Researcher: A loop glutamate on our target, an ester cyclase from Actinomycetes, sits amid side chains from an antibody Fv.

The target: MTPSEVHARLVELWIAGRFEEGLRYIDPEVVDHRGGTSGDHHGIDAWRAKWDQKADVAVKIEQNVSEGEFSVNRYTSSGRGYAVTSMDMIRVRDGRVVEHWALMDVTARAAQLSPETAGTSS

The starting Fv: VH: QVQLVQSGAEVKKPGASVKVSCKGSGYNFRYYPMHWVRQAPGQRLEWIGEIMPLFGETKYNQKFKGRVTLTVDISASTAYMELSSLRSEDTAVYYCARKLSARRGSDEYIWGQGTLVTVSS VL: DVVMTQSPLSLPVTPGEPASISCRSSQSVLNSYGRTYLNWYLQKPGQSPQLLIYGVSNRASGVPDRFSGSGSGTDFTLKISRVEAEDVGVYYCMQRLQYPLTFGQGTKVEIK

Backbone model:
């Protein structure tokens, strides 16, 4: 599978809550760059724990770009009262994610969830 | 430290079956594929197949499909290779091997010590 | 299946001299995003195979710099710049792009 195909399959399984199946695409020693105060997380068990704590968030893939071992998705991520841009990047080796980066537009989300703007988001 | 320890040598008659075990230690057994490879005397290495312990998912060399079964016992951290309908040309040293994580970029394997299976009438 | 063809199959060498082993694949072992799945192994007498070179040209950990790999497409070469006595054994190329994983016939390197 190409990096883009792995990426699309992972998103599909994550949306469906089929987390055990998703682990076949995760390297046992994966590094997950979660950013902020959370920092880096190591290993497939930490990945599974992240997925087990999945919030009630919908994602739609808007675009995919890939080069070499890398795939990047741009999403619309939506929850109750907000819809914002998010992105993630994976590095794939041997059909499994060995490294992952994620970002979300938390400033836009916070603005959409404020009382002054409540109800303007889909 | 990571180790793979295989079961001892076997002598079998044609038509019999053999089951070779491979016990992994020093790592989380269920997350790493286990490969099986054999080498007949004076012959090239042949890949038999692999099993992903977490799912029990197998891939077989078509040369052996129908005669080989790969299984695991996760609680015992042990992989098994069973070969049925043995022939004299199945006489070989059988190896298990575990690939190191692809995250490091290297294609290294940890190998078991090998198991000699002799098929003679 | 991807057929791996080595030459020579027997290579007697004098210590201190260079050695060169060819490997040809029946089809490309380059994946869709630029990685070539071609490895070289040494099997010393009585031992399991040990990795020398991965991805055509990358030395495995602990492998001396007298070993080098090169090639592209379907044609690959392992070179030993100065053979030492401990280098005797059977050398295999292997591809792992496609299942089944396949090895060359082997090249037996021995001191003459």
């Amino acid at each position: 599978m190409t990096p883009s195909e792995v990426h699309a399959r992972l998103v599909e399984l994550w949306i469906a809550g089929r987390f055990e199946e998703g682990l076949r695409y995760i390297d046992p020693e994966v590094v997950d760059h979660r950013g902020g105060t959370s920092g880096d997380h190591h290993g497939i068990d930490a990945w599974r724990a992240k997925w087990d704590q999945k919030a009630d968030v919908a994602v739609k893939i808007e675009q995919n770009v890939s080069e070499g071992e890398f795939s990047v998705n741009r999403y619309t991520s939506s929850g109750r009262g907000y819809a914002v841009t998010s992105m993630d990047m994976i590095r794939v080796r041997d059909g499994r994610v060995v490294e992952h980066w994620a970002l979300m537009d938390v400033t836009a989300r916070a603005a959409q969830l404020s009382p002054e703007t409540a109800g303007t988001s889909s | 430290q990571v180790q793979l320890v295989q079961s001892g040598a076997e002598v079998k008659k044609p038509g019999a079956s053999v089951k070779v075990s491979c016990k992994g230690s020093g790592y989380n057994f269920r997350y790493y594929p286990m490969h099986w490879v054999r080498q007949a005397p004076g012959q090239r290495l042949e890949w038999i197949g692999e099993i992903m312990p977490l799912f029990g998912e197998t891939k077989y060399n078509q040369k052996f499909k129908g005669r080989v079964t790969l299984t695991v016992d996760i609680s015992a951290s042990t992989a098994y290779m069973e070969l049925s309908s043995l022939r004299s040309e199945d006489t070989a040293v059988y190896y298990c091997a575990r690939k190191l994580s692809a995250r490091r970029g290297s294609d290294e394997y940890i190998w078991g010590q090998g198991t000699l299976v002799t098929v003679s009438s | 299946d991807v057929v791996m063809t080595q030459s020579p199959l027997s290579l007697p060498v004098t210590p201190g001299e260079p050695a060169s082993i060819s490997c040809r694949s029946s089809q490309s072992v380059l994946n869709s995003y630029g990685r070539t799945y071609l490895n070289w192994y040494l099997q010393k007498p009585g031992q399991s195979p040990q990795l020398l070179i991965y991805g055509v040209s990358n030395r495995a950990s602990g492998v001396p710099d007298r070993f080098s790999g090169s090639g592209s497409g379907t044609d690959f070469t392992l070179k030993i710049s100065r053979v030492e006595a401990e280098d005797v054994g059977v050398y295999y190329c292997m591809q792992r792009l496609q299942y089944p994983l396949t090895f060359g016939q082997g090249t037996k390197v021995e001191i003459k």

Modeller: That is Glu29. Numbering runs sequentially along each chain; binder residues are marked heavy or light, and unmarked ones are the target's. Every structure and outcome here is computed, with no laboratory measurement. The template is the best design so far.

Researcher: Heavy Arg103 lies against Glu29, Val31 and Val98, while heavy Gly105 grazes Arg93. Is the target predicted to be bound less tightly after heavy R103Y and G105R?

Modeller: Yes, far less tightly. No reliable pose emerges. Losing the arginine beside Glu29 may matter, as may adding one near Arg93.

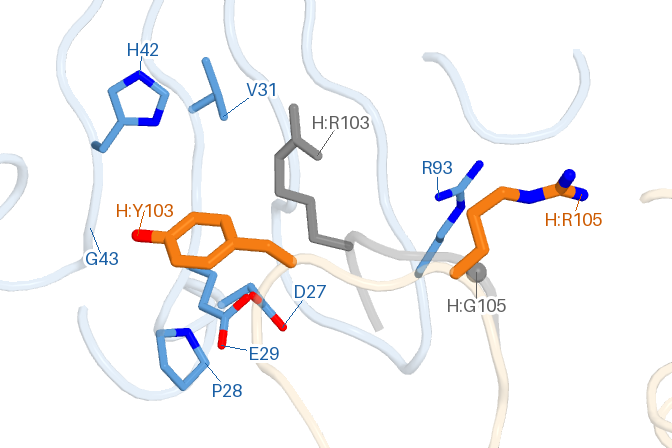
Heavy R103Y and G105R near Glu29, Val31 and Arg93, with old side chains gray, new ones orange and target residues blue. Dashes in these pictures mark polar contacts in a single prediction; the discussion ignores those that don't recur across predictions.

Researcher: Heavy Phe55 rests on Leu23 and Arg24. Is a design pairing heavy F55Y with R103Y a stronger predicted binder than the template?

Modeller: No, much weaker, and its placement is uncertain. Heavy R103Y is the shared suspect, though neither design isolates it.

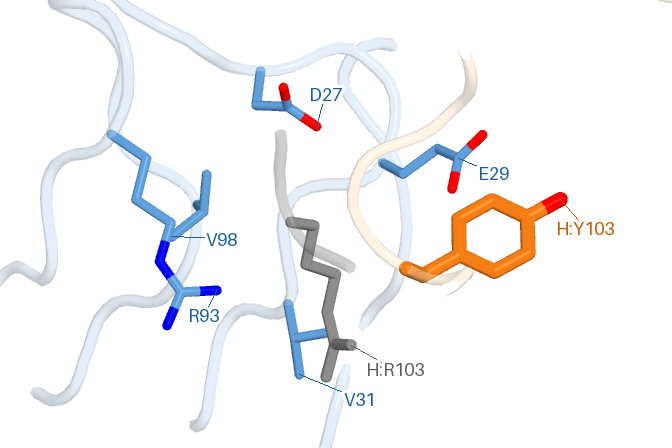
Heavy R103Y near Glu29, Val31 and Val98.

Researcher: Heavy Tyr31 touches Pro28 and Ile44 and hydrogen-bonds to Asp45; heavy Leu54 meets Leu23; light Tyr33 covers Thr2, Pro3, Gly68 and Glu69. Tell me plainly whether heavy Y31I and L54H with light Y33F help or harm predicted binding.

Modeller: They harm it greatly. The Fv finds no convincing position, perhaps because both tyrosine hydroxyls and a nonpolar leucine disappear together.

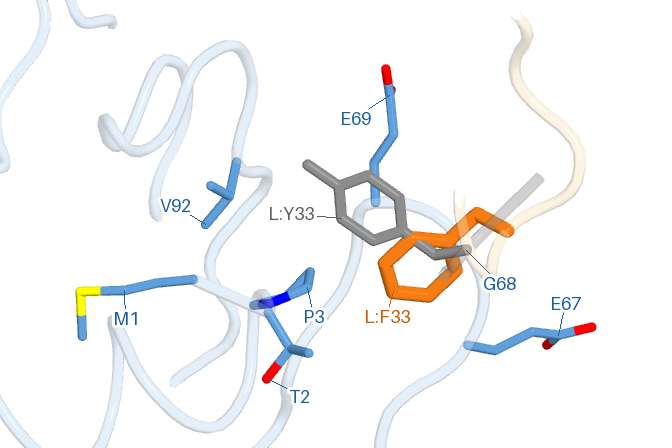
Light Y33F near Pro3, Gly68 and Glu69.

Researcher: Heavy Tyr32 touches Pro28 and hydrogen-bonds to Glu29. Should we expect looser binding after heavy Y32W with light Y33F?

Modeller: Yes, far looser, with no dependable pose. Tryptophan may fit poorly beside Pro28, but the light mutation could also be responsible.

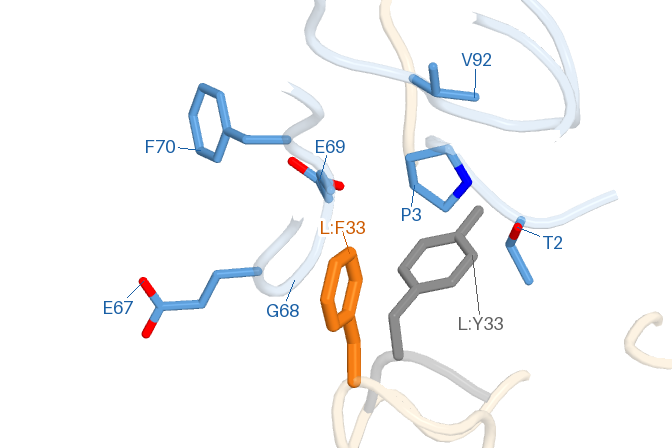
Light Y33F near Thr2, Pro3 and Glu69.

Researcher: Heavy Ala102 sits against Arg93 and Asp94, and heavy Arg104 forms a salt bridge with Glu29. Is the heavy A102N, R103V and R104Y design predicted to bind more strongly?

Modeller: No, much more weakly. Its contacts are unresolved, but removing both positive charges probably suits the acidic Glu29 loop badly.

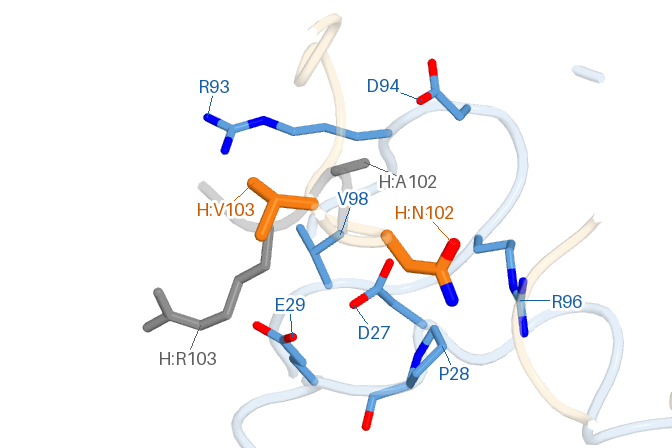
Heavy A102N and R103V near Glu29, Arg93 and Asp94.

Researcher: Heavy Met52 brushes Arg96, as heavy Gly105 does Arg93. Light Arg35 pairs with Glu69 but lies near the like-charged Arg93. Do heavy M52Y and G105E with light R35N help or harm modelled binding?

Modeller: They help, and this becomes the template. Heavy Tyr52 lies against Arg96, heavy Glu105 forms salt bridges with Arg91 and Arg93, and light Asn35 hydrogen-bonds to Glu69. Better charge matching around Arg93 is a plausible reason, though no single mutation can take the credit.

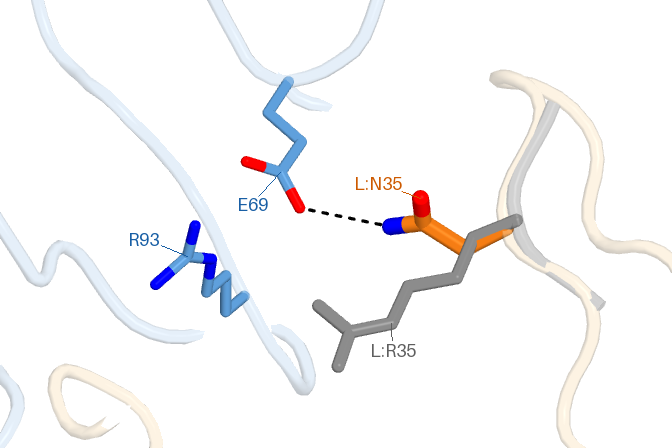
Light R35N near Glu69 and Arg93.

Researcher: Will predicted binding loosen after heavy L54D and E105Y, which replace the leucine on Leu23 and that bridging glutamate?

Modeller: Yes, greatly, leaving no trustworthy pose. Tyrosine cannot form those salt bridges, and aspartate is probably a poor neighbour for Leu23.

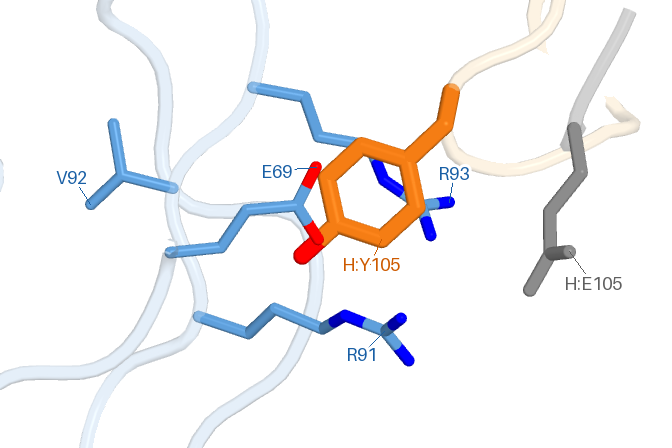
Heavy E105Y near Arg91 and Arg93.

Researcher: Heavy Asn28 just reaches Asp45, and heavy Tyr32 still meets Pro28 and Glu29. Do heavy N28Y and Y32M make a stronger predicted binder?

Modeller: No, a far weaker one. Heavy Tyr28 touches Pro28 and hydrogen-bonds to Glu29, which also gains a bond from heavy Ser101. Heavy Met32 meets Pro28 and Arg96, while heavy Tyr52 trades Arg96 for Arg24. These contacts do not readily explain so large a drop.

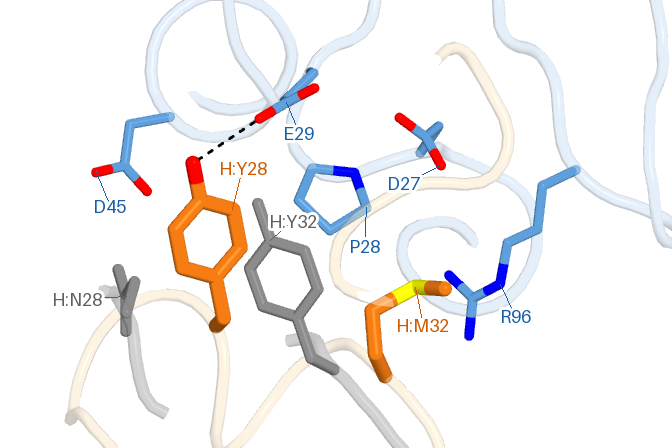
Heavy Y32M and N28Y near Pro28, Glu29 and Arg96.

Researcher: Heavy Tyr31 bonds to Asp45, heavy Ala102 makes backbone hydrogen bonds with Asp27 and Arg93, and heavy Glu105 pairs with Arg91 and Arg93. Plainly, do heavy Y31W, A102E and E105Q help or harm predicted binding?

Modeller: They harm it severely, and no clear pose remains. The design removes a negative charge from beside the arginines and adds one near Asp27 and Asp94, both plausibly costly.

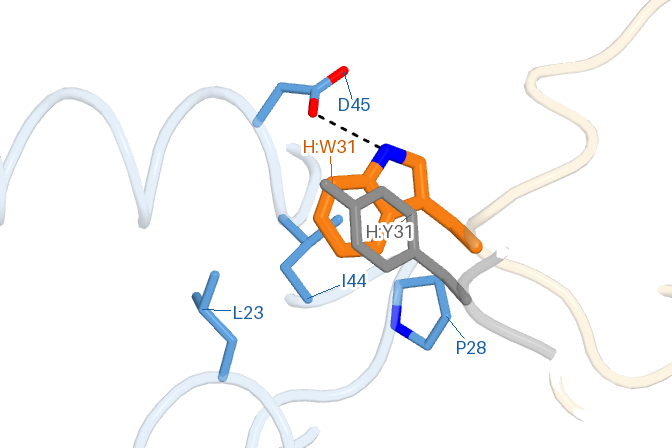
Heavy Y31W near Pro28, Ile44 and Asp45.

Researcher: Heavy Phe55 now touches Glu20, Leu23 and Arg24, and light Asn35 bonds to Glu69. Is the target expected to be held less tightly after heavy F55L and light N35R?

Modeller: No, more tightly, so both enter the template. Heavy Leu55 keeps Glu20 and Arg24, heavy Leu54 gains Glu20, and heavy Tyr52 gains Arg24, although heavy Arg30 loses a salt bridge to Asp45. The restored light Arg35 pairs with Glu69, again near Arg93. Leucine may let its loop settle closer, and the earlier gain may not have needed light Asn35.

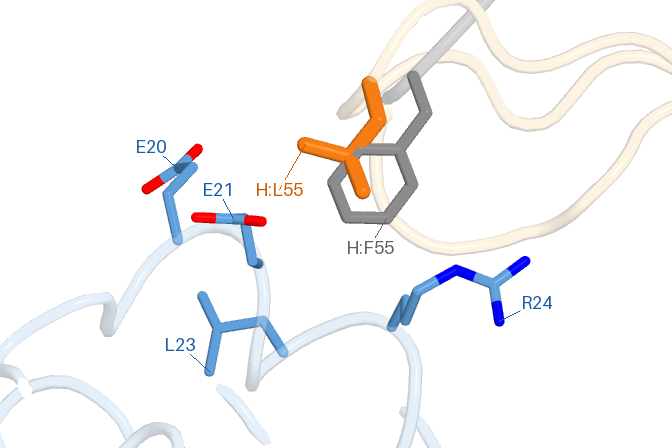
Heavy F55L near Glu20, Leu23 and Arg24.

Researcher: Heavy Pro33 rests on Arg96, while heavy Tyr109 has no lasting target contact. Is the heavy P33W and Y109F design a stronger predicted binder?

Modeller: Yes, stronger, and it becomes the template. Heavy Trp33 only skims Arg24 and Arg96, and heavy Phe109 makes no consistent contact. The benefit may be indirect, since heavy Tyr31 gains packing against Asp45 and heavy Tyr52 a hydrogen bond to the Leu23 backbone.

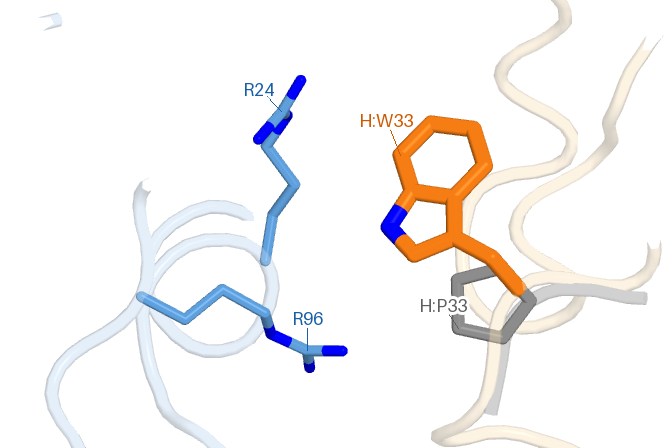
Heavy P33W near Arg24 and Arg96.

Researcher: Heavy Ser101 hydrogen-bonds to Asp27, heavy Arg103 now also pairs with Glu99, and light Tyr33 covers Pro3, Gly68 and Glu69. Tell me whether heavy S101R and R103I with light Y33H help or harm computed binding.

Modeller: They harm it badly, and the Fv cannot be reliably placed. An arginine at heavy 101 may be too bulky, and isoleucine cannot pair with Glu99.

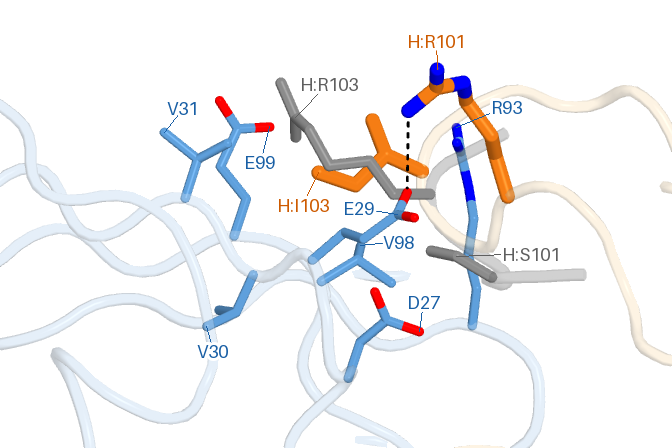
Heavy R103I and S101R near Asp27, Glu29 and Glu99.

Researcher: Heavy Tyr31 lies on Pro28, Ile44 and Asp45, heavy Ala102 on Arg93 and Asp94, and heavy Arg104 pairs with Glu29. Will modelled binding loosen after heavy Y31N, A102Q and R104H?

Modeller: Yes, by a wide margin, and the Fv docks differently. Heavy Asn31 retains Ile44 and Asp45, heavy Gln102 moves to Gly43, Ile44 and Asp45, and heavy His104 hydrogen-bonds to Glu29. Glutamine may not fit the alanine's space, and the new bonds apparently do not make up for the lost arrangement.

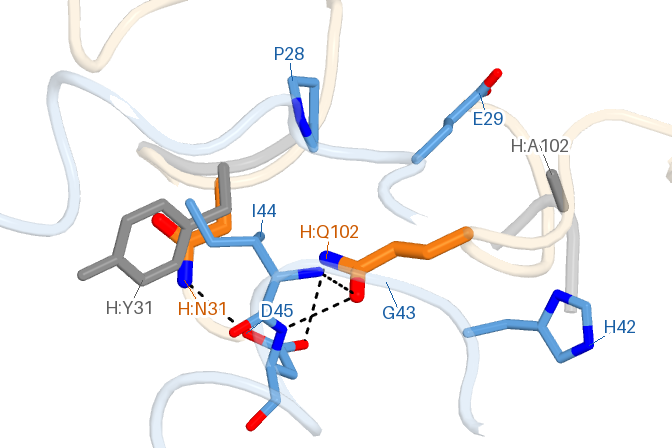
Heavy A102Q and Y31N near Gly43, Ile44 and Asp45, with the template laid onto this design's pose.

Researcher: Heavy Tyr52 engages Leu23, Arg24 and Arg96, while heavy Arg103 spans Glu29, Val31, Val98 and Glu99. Do heavy Y52E and R103Y give a stronger predicted binder?

Modeller: No, a much weaker one, without a credible pose. Glutamate might suit the nearby arginines, but losing the ring's packing or the Glu99 salt bridge could outweigh that.

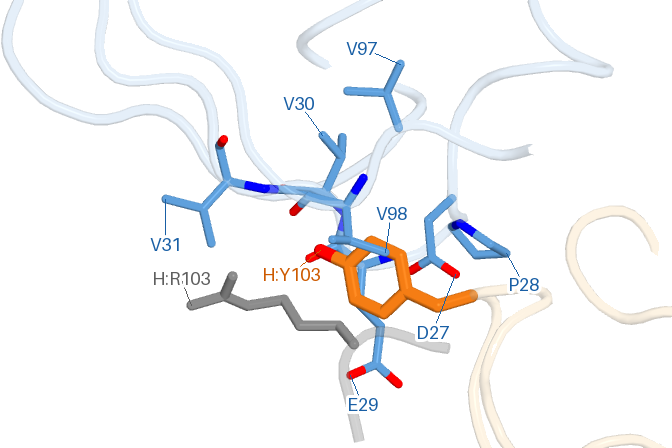
Heavy R103Y near Glu29, Val31 and Val98.

Researcher: Which design is best overall?

Modeller: The one carrying heavy P33W, M52Y, F55L, G105E and Y109F, with the original light chain. Its predicted binding is far better than the starting Fv's.

Its sequence: VH: QVQLVQSGAEVKKPGASVKVSCKGSGYNFRYYWMHWVRQAPGQRLEWIGEIYPLLGETKYNQKFKGRVTLTVDISASTAYMELSSLRSEDTAVYYCARKLSARRESDEFIWGQGTLVTVSS VL: DVVMTQSPLSLPVTPGEPASISCRSSQSVLNSYGRTYLNWYLQKPGQSPQLLIYGVSNRASGVPDRFSGSGSGTDFTLKISRVEAEDVGVYYCMQRLQYPLTFGQGTKVEIK

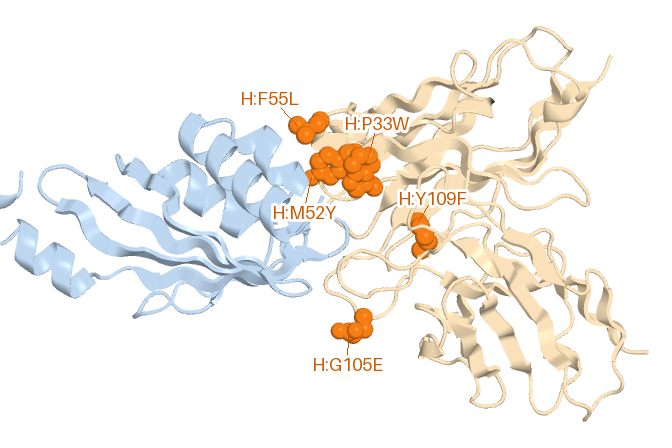
The final complex, with the target pale blue, the binder pale orange and side chains differing from the start as orange spheres.

Researcher: What does this target want from a binder?

Modeller: The predictions favor charges matched patch by patch. Heavy Arg103 and Arg104 serve Glu99 and Glu29, heavy Lys99 and light Arg96 meet Asp94, and light Arg35 meets Glu69. Heavy Glu57 and Glu105 answer Arg24 and Arg93.

Around these, they favor tyrosines at heavy 31, 32 and 52 and light 33, leucines at heavy 54 and 55 against the helix bearing Leu23, and small residues at heavy 101 and 102. Heavy Trp33 and Phe109 may help indirectly.

They argue against stripping arginines from beside Glu29, enlarging those small residues, or exchanging the interface tyrosines. Every design that replaces heavy Arg103 fares far worse, but mutations always come in groups, so each position's preference remains an inference.